This site on the DUF5776 domain-containing protein from an unclassified Bacillus poses a mixed chemical problem. A binder must pair with exposed strand backbone, cover aromatic side chains and accommodate nearby lysines and an arginine. All structures and binding effects here are predictions, not measurements, and may be mistaken.

Target sequence: MPGSWINPQNNTSAKTPSTFLIRVKATELWYYNNSDWNAREGTAKKGDVFTVVDTLTVNGSKMYELKSGAYITANPKYVEIV

Starting antibody Fv: VH: QVQLQESGPGLVKPSETLSLTCTVSGGSISSDDYSWGWIRQPPGKGLEWIGSIFYSGTTYYNPSLKSRVTISVDTSKNQFSLKMNSMTAADTAVYYCARERGDGNVAAGSLEGRYVDYWGQGTLVTVSS VL: QSALTQPPSVSGAPGQRVAISCTGSSAYLSDDTFVHWYQQLPRTAPKLLIYGDDKRPSGVPDRFSGSQSGTSASLVITGLQPEDEADYFCQSVSDDLKASVFGTGTKVTVL

Predicted complex (target, then binder):
């Protein structure tokens, strides 16, 4: 019964994802200054490595939050976990 | 609504240089979202990518054609161009200019994931003496 | 530029389902690449039909669908119509080879 029900938002916030590294696979890939696909800030180049601190879903597509405070696509065609 | 219009000669003599221009209207050639391509199709045959250019001047060429192809961009005229040296009868084809794009993640200077979202109507170039 | 191979022709009666394969090397067809499809009606320029493996641009009927698995991609036409008689080309980009390539093309005939 629902006496132990946890709000999905609260359940998500109680889960702490571990940090990990990604490497850029694309030749030149946009990164963003917030969790918004229109907020392009600059570009990363193939081989660049970043520390991921969180994973978000923004308008149906996954986005990585980086330790620097920037955001980048989580699409495995453009970045890889190392 | 973007439109692409090829212009240039329809007849080129063997060994001469083809020069085509694509005029972009209804949109800016200076865009971080788009690249600009040349594609050809010999009569009754398939499509062959010639090369692509970004408004920055970054350019990629089909390796089989690279030695005789130059693609350039003129942002002040909203145009991009194709020059192809040493034309032969095998180069007779319809030449298309094209606007190319990706899914918004790949920045200017990378072809990765790009597709043609708009084609010019094409211009027939015949190589004949 | 025959790095992507398609059957030369496929045919079907109106209302039937046809499928067009696109196969090639892992440089152009892999989990790291996208396949795009173009329709070319007789004596016209090609037009975008499917992009990003499986996405339809606005105005393309939902009887057209695409997919990619491994080193193979497929375009499927269901409910085949007379106006679907055309040439169809797959296309992909290899970032490693710095090249775009079109498939060999498939003529769809409606019987």
């Amino acid at each position: 019964m629902p006496g132990s029900w946890i709000n999905p938002q609260n359940n998500t916030s109680a889960k702490t994802p571990s940090t990990f590294l990604i490497r850029v696979k694309a030749t030149e890939l946009w990164y963003y200054n917030n969790s918004d696909w229109n907020a392009r800030e600059g570009t990363a180049k193939k081989g660049d490595v970043f520390t991921v601190v969180d994973t978000l879903t923004v308008n149906g597509s996954k986005m990585y939050e980086l330790k620097s405070g920037a955001y980048i696509t989580a699409n495995p065609k453009y970045v890889e976990i190392v | 609504q973007v439109q692409l219009q090829e212009s240039g000669p329809g007849l080129v003599k063997p060994s001469e240089t083809l020069s085509l221009t694509c005029t972009v209207s209804g949109g800016s050639i200076s865009s971080d979202d788009y690249s600009w391509g040349w594609i050809r199709q010999p009569p009754g045959k398939g499509l062959e990518w010639i090369g692509s250019i970004f408004y920055s001047g970054t350019t990629y060429y089909n390796p089989s054609l690279k030695s005789r192809v130059t693609i350039s961009v003129d942002t002040s005229k909203n145009q991009f161009s194709l020059k192809m040296n040493s034309m032969t009868a095998a180069d007779t084809a319809v030449y298309y200019c094209a606007r190319e794009r990706g899914d918004g993640n790949v920045a200017a200077g990378s072809l990765e994931g790009r597709y043609v979202d708009y084609w010019g109507q094409g211009t027939l170039v015949t190589v004949s003496s | 530029q025959s790095a992507l191979t398609q059957p030369p022709s496929v045919s079907g009666a109106p209302g039937q389902r046809v499928a067009i394969s696109c196969t090639g090397s892992s440089a152009y067809l892999s989990d790291d690449t996208f396949v795009h499809w173009y329709q070319q009606l007789p004596r016209t320029a090609p037009k975008l039909l499917i992009y990003g493996d499986d996405k339809r641009p606005s105005g393309v009927p939902d009887r057209f669908s695409g997919s990619q698995s491994g080193t193979s991609a497929s375009l499927v036409i269901t409910g085949l119509q007379p106006e679907d008689e055309a040439d169809y080309f797959c296309q992909s980009v290899s970032d490693d080879l710095k090249a775009s390539v079109f498939g060999t093309g498939t003529k769809v005939t409606v019987l």

Numbering runs sequentially along each chain. Antibody residues are marked heavy or light, and all others belong to the target. The baseline is the best design so far.

## Round 1

Problem: What follows from D to L at heavy position 103, where the aspartate in CDR-H3 hydrogen-bonds to Y78 and lies against it?

Solution: The modelled interaction gets weaker, and no reliable pose emerges. Leucine cannot make the side-chain hydrogen bond, which may explain the loss.

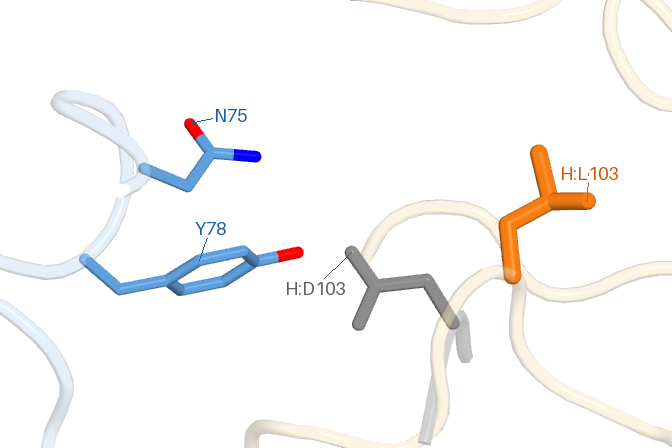
D to L at heavy position 103 near N75 and Y78, with the old side chain gray, the new one orange and target residues blue. These views use one predicted model apiece and draw its polar contacts as dashes; the text follows the consensus of the predictions, so the two can differ.

## Round 2

Problem: Heavy A107 pairs backbones with E28 and rests against E28 and W30. How does A to I at position 107 fare?

Solution: It is predicted to diminish binding, and the pose is uncertain. A branched side chain may crowd the closely paired backbones.

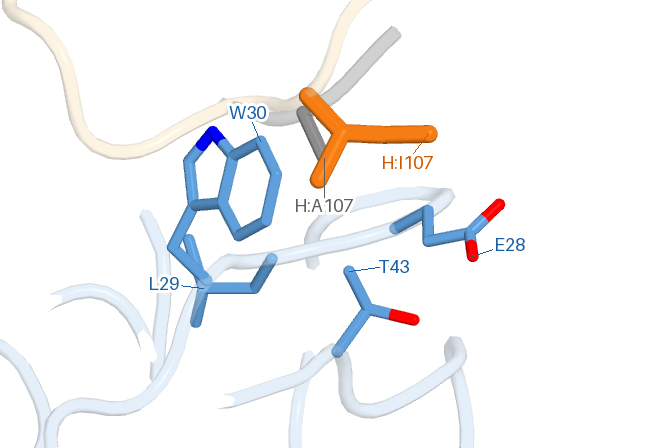
A to I at heavy position 107, with E28, L29, W30 and T43.

## Round 3

Problem: What does D to R at heavy position 103 do, given the aspartate's hydrogen bond to Y78?

Solution: The modelled interaction weakens, with no dependable placement. Since leucine also loses, the position seems to prefer a short hydrogen-bond acceptor.

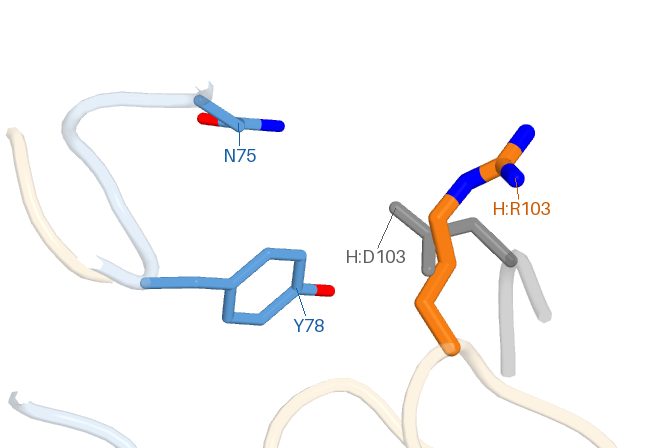
D to R at heavy position 103, laid onto the earlier design's pose, with N75 and Y78.

## Round 4

Problem: Heavy E112 leans on A26, and light D31 grazes K77. What comes of E to D at heavy position 112 with D to S at light position 31?

Solution: Predicted binding is essentially unchanged, so the baseline stays. Heavy D112 keeps A26 and hydrogen-bonds to the T27 backbone, light S31 still grazes K77, and heavy A107 reaches L29 and T43. The added contacts bring no clear net benefit.

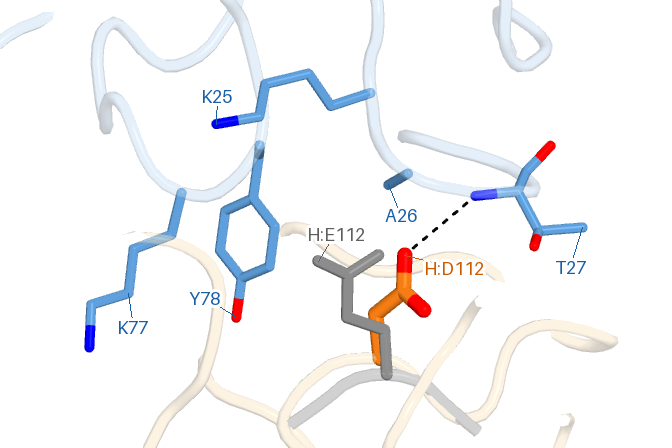
E to D at heavy position 112, with K25, A26, T27, K77 and Y78.

## Round 5

Problem: Heavy E112 contacts A26, while light D32 forms a salt bridge with K25. What about E to Q at heavy position 112 plus D to S at light position 32?

Solution: The modelled interaction gets much stronger, and both replacements enter the baseline. Heavy Q112 touches A26 and Y78, light S32 hydrogen-bonds to K25, and light D31 takes over the salt bridge. Light D95 gains a bond to the T27 backbone but loses its K46 salt bridge, and heavy N105 loses its bond to Y32.

A neutral amide may sit more comfortably against Y78, and serine may ease crowding among acids near K25. Neither replacement can be credited alone.

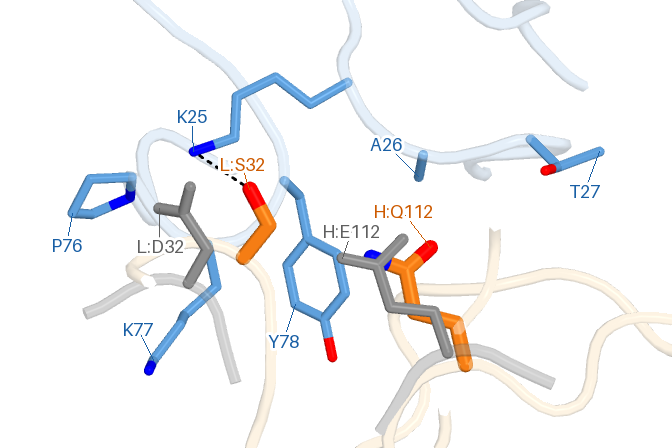
E to Q at heavy position 112 and D to S at light position 32, with K25, A26, K77 and Y78.

## Round 6

Problem: Heavy N105 pairs backbones with W30 and contacts T73 and Y78, while light D31 bridges to K25. What happens with N to D at heavy position 105 and D to M at light position 31?

Solution: The pair is predicted to diminish binding sharply, leaving no trustworthy pose. Burying a charge among aromatics could be costly, as could removing the partner of K25.

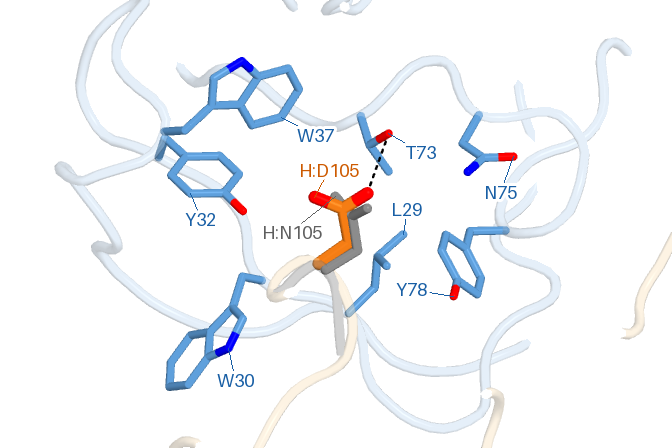
N to D at heavy position 105, with W30, W37, T73 and Y78.

## Round 7

Problem: Heavy D103 bonds to Y78, and heavy A107 lies along E28 and W30. How do D to P at position 103 and A to F at position 107 fare?

Solution: The modelled interaction gets far weaker, and the pose is unresolved. Proline removes an acceptor and constrains the loop, while phenylalanine probably repeats the crowding suspected for isoleucine.

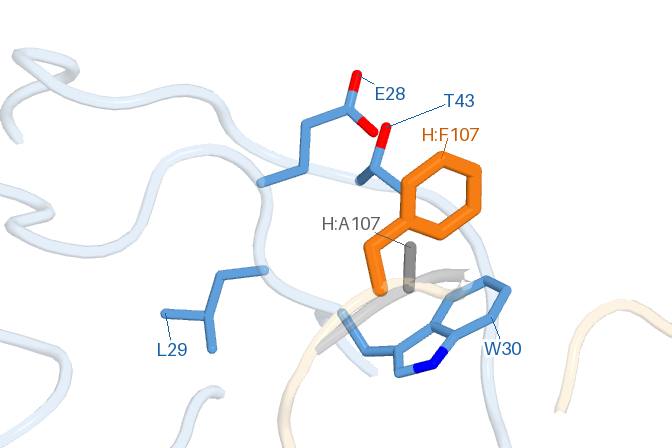
A to F at heavy position 107, with E28, L29, W30 and T43.

## Round 8

Problem: The heavy G104 backbone bonds to R40, and light F34 rests against K77 and Y78. What follows from G to M at heavy position 104 with F to M at light position 34?

Solution: Predicted binding falls steeply. Both methionines keep the old contacts, heavy M104 adds W37, and heavy N105 shifts from Y78 toward Y32 and W37. Hydrogen bonds from heavy D103 to Y78 and light S32 to K25 disappear. Losing glycine's flexibility or the aromatic ring may unsettle the fit around Y78.

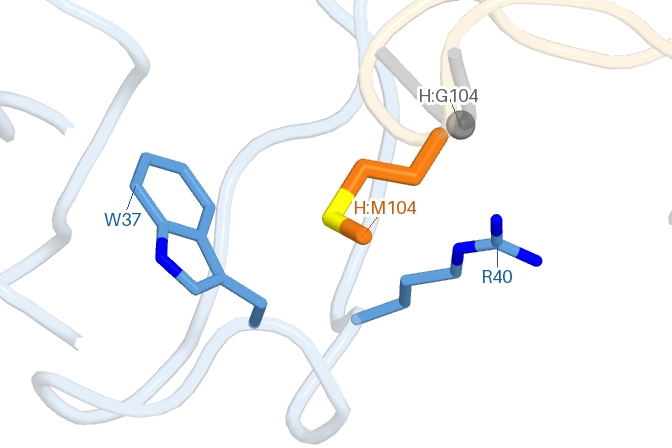
G to M at heavy position 104, with W37 and R40.

## Round 9

Problem: Heavy N105 contacts W30, T73 and Y78, and light D96 forms a salt bridge with K46. What results from N to A at heavy position 105 and D to S at light position 96?

Solution: The modelled interaction gets much weaker. Heavy A105 keeps the same partners, but light S96 has no lasting contact and light S32 releases K25. The missing salt bridge is a plausible cause, though alanine also fills less space.

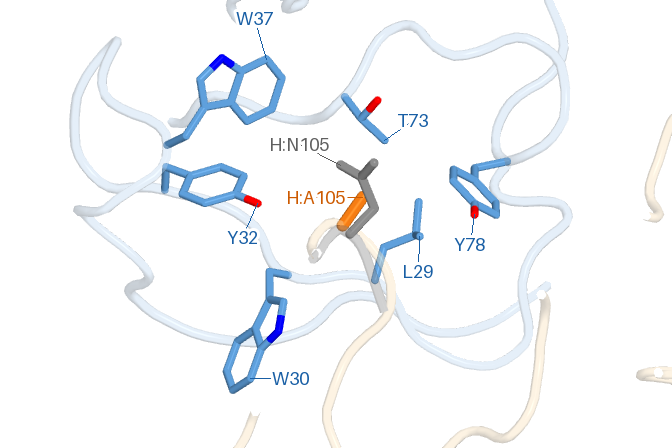
N to A at heavy position 105, with W30, W37, T73 and Y78.

## Round 10

Problem: Light D31 and light S32 both engage K25, by salt bridge and hydrogen bond respectively. What do D to E at position 31 and S to G at position 32 bring?

Solution: They are predicted to diminish binding greatly. Light E31 makes a backbone hydrogen bond with K77, which light G32 only brushes. Neither holds K25, suggesting that geometry matters as well as charge.

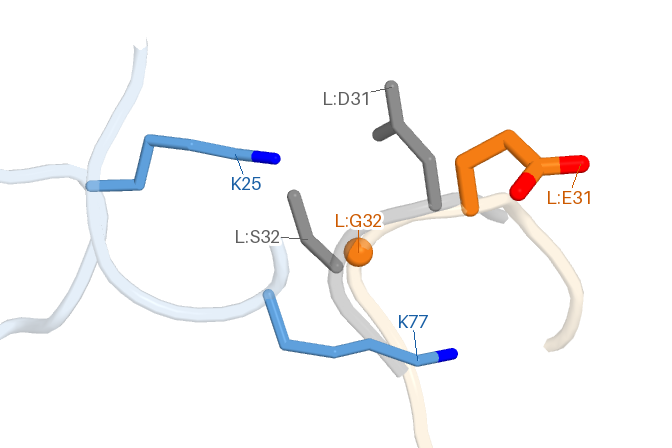
D to E at light position 31 and S to G at light position 32, with K25 and K77.

## Round 11

Problem: Heavy V106 makes a backbone hydrogen bond with W30 and touches Y78, while light K98 bonds to T27. What about V to A at heavy position 106 with K to Q at light position 98?

Solution: The modelled interaction gets weaker. Light Q98 keeps its bond, but heavy A106 only skims its neighbours. New contacts from heavy A107 and heavy S110 apparently cannot make up for the looser packing.

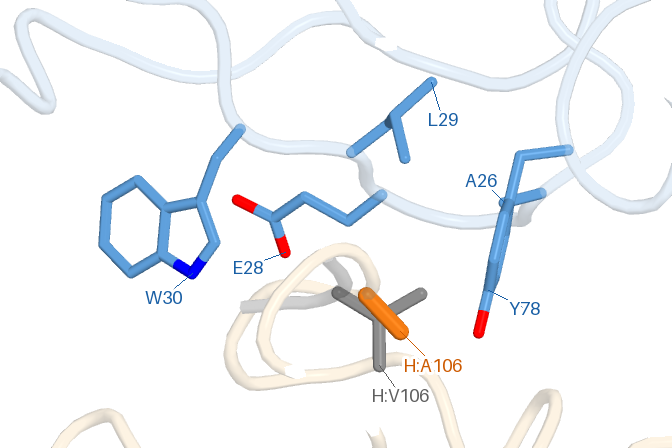
V to A at heavy position 106, with E28, L29, W30 and Y78.

## Round 12

Problem: How does V to F at heavy position 106 fare, where valine meets W30 and Y78?

Solution: Predicted binding drops sharply, with no reliable pose. Together with the alanine result, this suggests a space sized for valine.

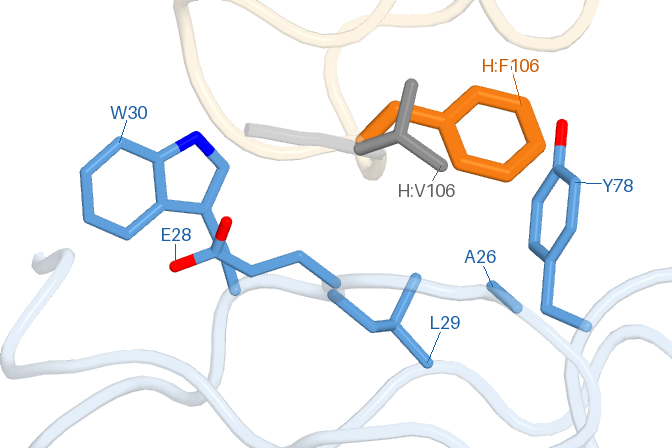
V to F at heavy position 106, with E28, L29, W30 and Y78.

## Round 13

Problem: Heavy N105 touches W30, T73 and Y78, and the light T33 backbone bonds to K77. What comes of N to I at heavy position 105 and T to W at light position 33?

Solution: The modelled interaction gets far weaker. Both keep their contacts, heavy I105 adds L29 and W37, and heavy Q112 and light Q68 gain bonds to K77. However, light D31 loses its K25 salt bridge. Tryptophan may disturb CDR-L1, or isoleucine's branching may fit poorly.

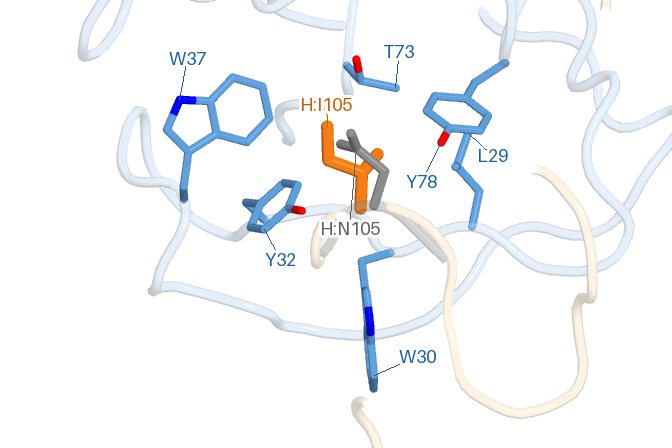
N to I at heavy position 105, with L29, W30, W37, T73 and Y78.

## Round 14

Problem: Light S30 makes only glancing contact with K77. What does S to D at position 30 do?

Solution: It is predicted to diminish binding. The aspartate forms no salt bridge, and although light Q68 bonds to K77, light S32 loses K25. An acid beside light D31 may shift the loop.

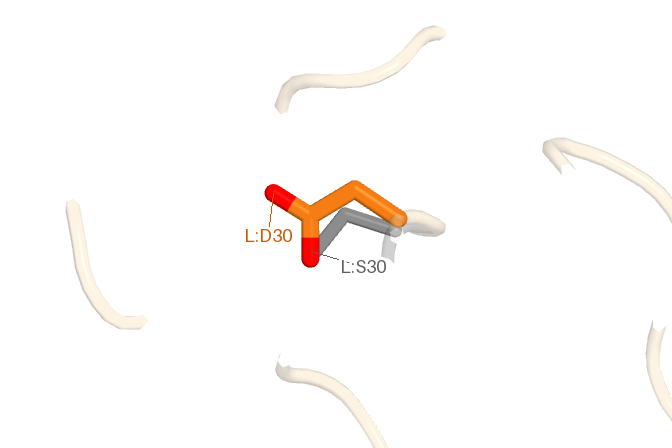
S to D at light position 30, with no target residue close enough to draw.

## Round 15

Problem: Heavy N105 pairs backbones with W30 and sits against T73 and Y78. What follows from N to M at position 105?

Solution: This replacement is predicted to boost binding and joins the baseline. Methionine keeps those contacts and adds W37. A flexible, unbranched hydrophobic chain probably suits this aromatic pocket. Isoleucine also reaches W37, so its loss may reflect shape or the accompanying replacement.

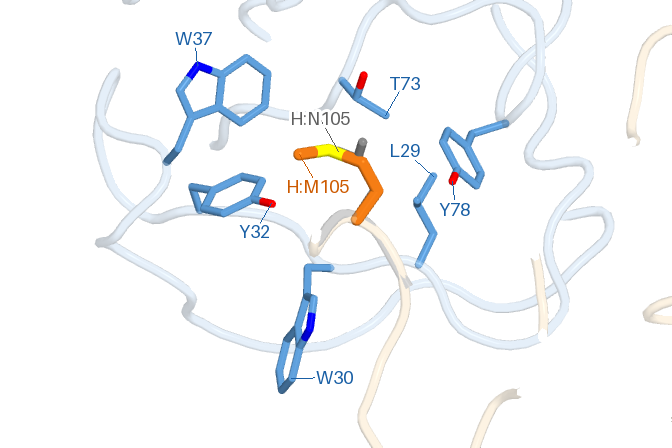
N to M at heavy position 105, with W30, W37, T73 and Y78.

## Round 16

Problem: Light S32 hydrogen-bonds to K25, and light D95 to the side chain and backbone of T27. How do S to E at position 32 and D to W at position 95 fare?

Solution: The modelled interaction weakens greatly. Light E32 merely rests against K25, and light W95 against T27 and K46. Heavy D33 gains a salt bridge with R40, but light D96 loses its bridge to K46 and heavy V106 its bond to W30. Bulk seems a poor substitute for these polar links.

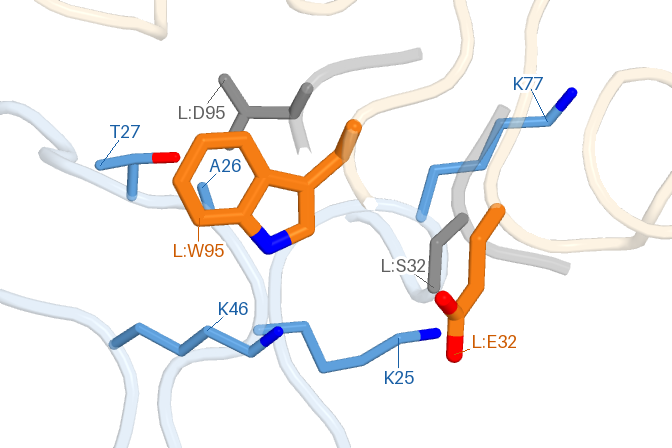
D to W at light position 95 and S to E at light position 32, with K25, T27 and K46.

## Round 17

Problem: In the baseline, heavy D32 has no persistent contact and light K98 just brushes T27. What results from D to P at heavy position 32 with K to E at light position 98?

Solution: Predicted binding declines. Neither new residue engages the target steadily, so contacts offer little explanation.

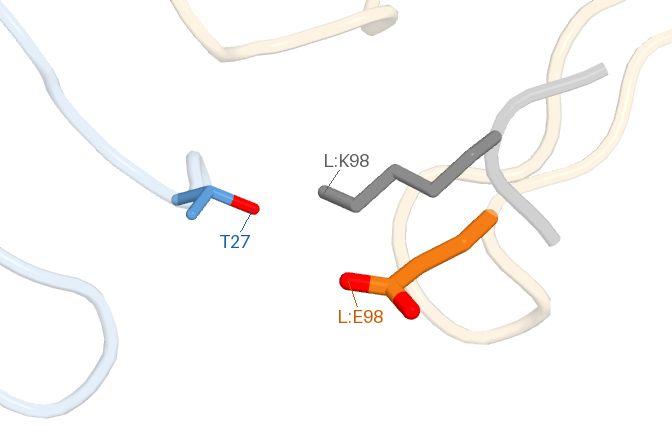
K to E at light position 98, with T27.

## What the target wants

The best design comes from round 15, and its modelled interaction is much stronger than the starting one. It carries E to Q at heavy position 112, N to M at heavy position 105 and D to S at light position 32.

Its sequence: VH: QVQLQESGPGLVKPSETLSLTCTVSGGSISSDDYSWGWIRQPPGKGLEWIGSIFYSGTTYYNPSLKSRVTISVDTSKNQFSLKMNSMTAADTAVYYCARERGDGMVAAGSLQGRYVDYWGQGTLVTVSS VL: QSALTQPPSVSGAPGQRVAISCTGSSAYLSDSTFVHWYQQLPRTAPKLLIYGDDKRPSGVPDRFSGSQSGTSASLVITGLQPEDEADYFCQSVSDDLKASVFGTGTKVTVL

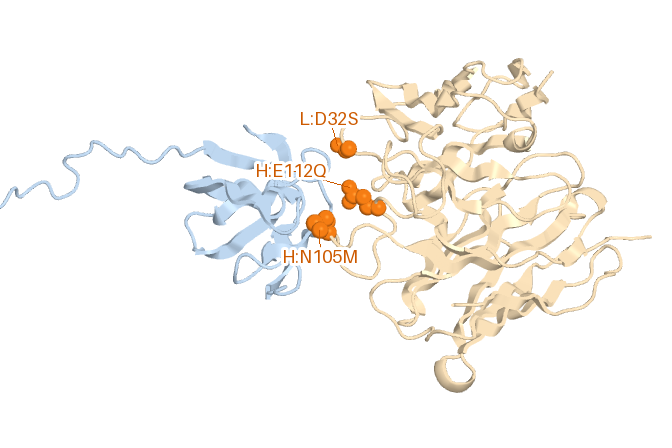
The final complex, target pale blue and binder pale orange, with side chains that differ from the start as orange spheres.

The predictions favor a CDR-H3 that pairs backbones with E28 and W30. Along the heavy chain, they favor aspartate at 103 for Y78, glycine at 104, flexible hydrophobic methionine at 105, compact valine at 106 and small alanine at 107. Neutral glutamine at heavy 112 is favored in combination with serine at light 32.

On the light chain, the favored arrangement holds K25 with D31 and S32, T27 with D95, K46 with D96, and K77 with D53 and the T33 backbone, while aromatic F34 covers K77 and Y78. Much of this evidence comes from paired replacements, and light D53 is never varied.

The predictions argue against bulk at heavy 106 and 107, replacing heavy D103, adding an acid at light 30, and gaining contacts at the expense of the polar links to K25, T27 and K46.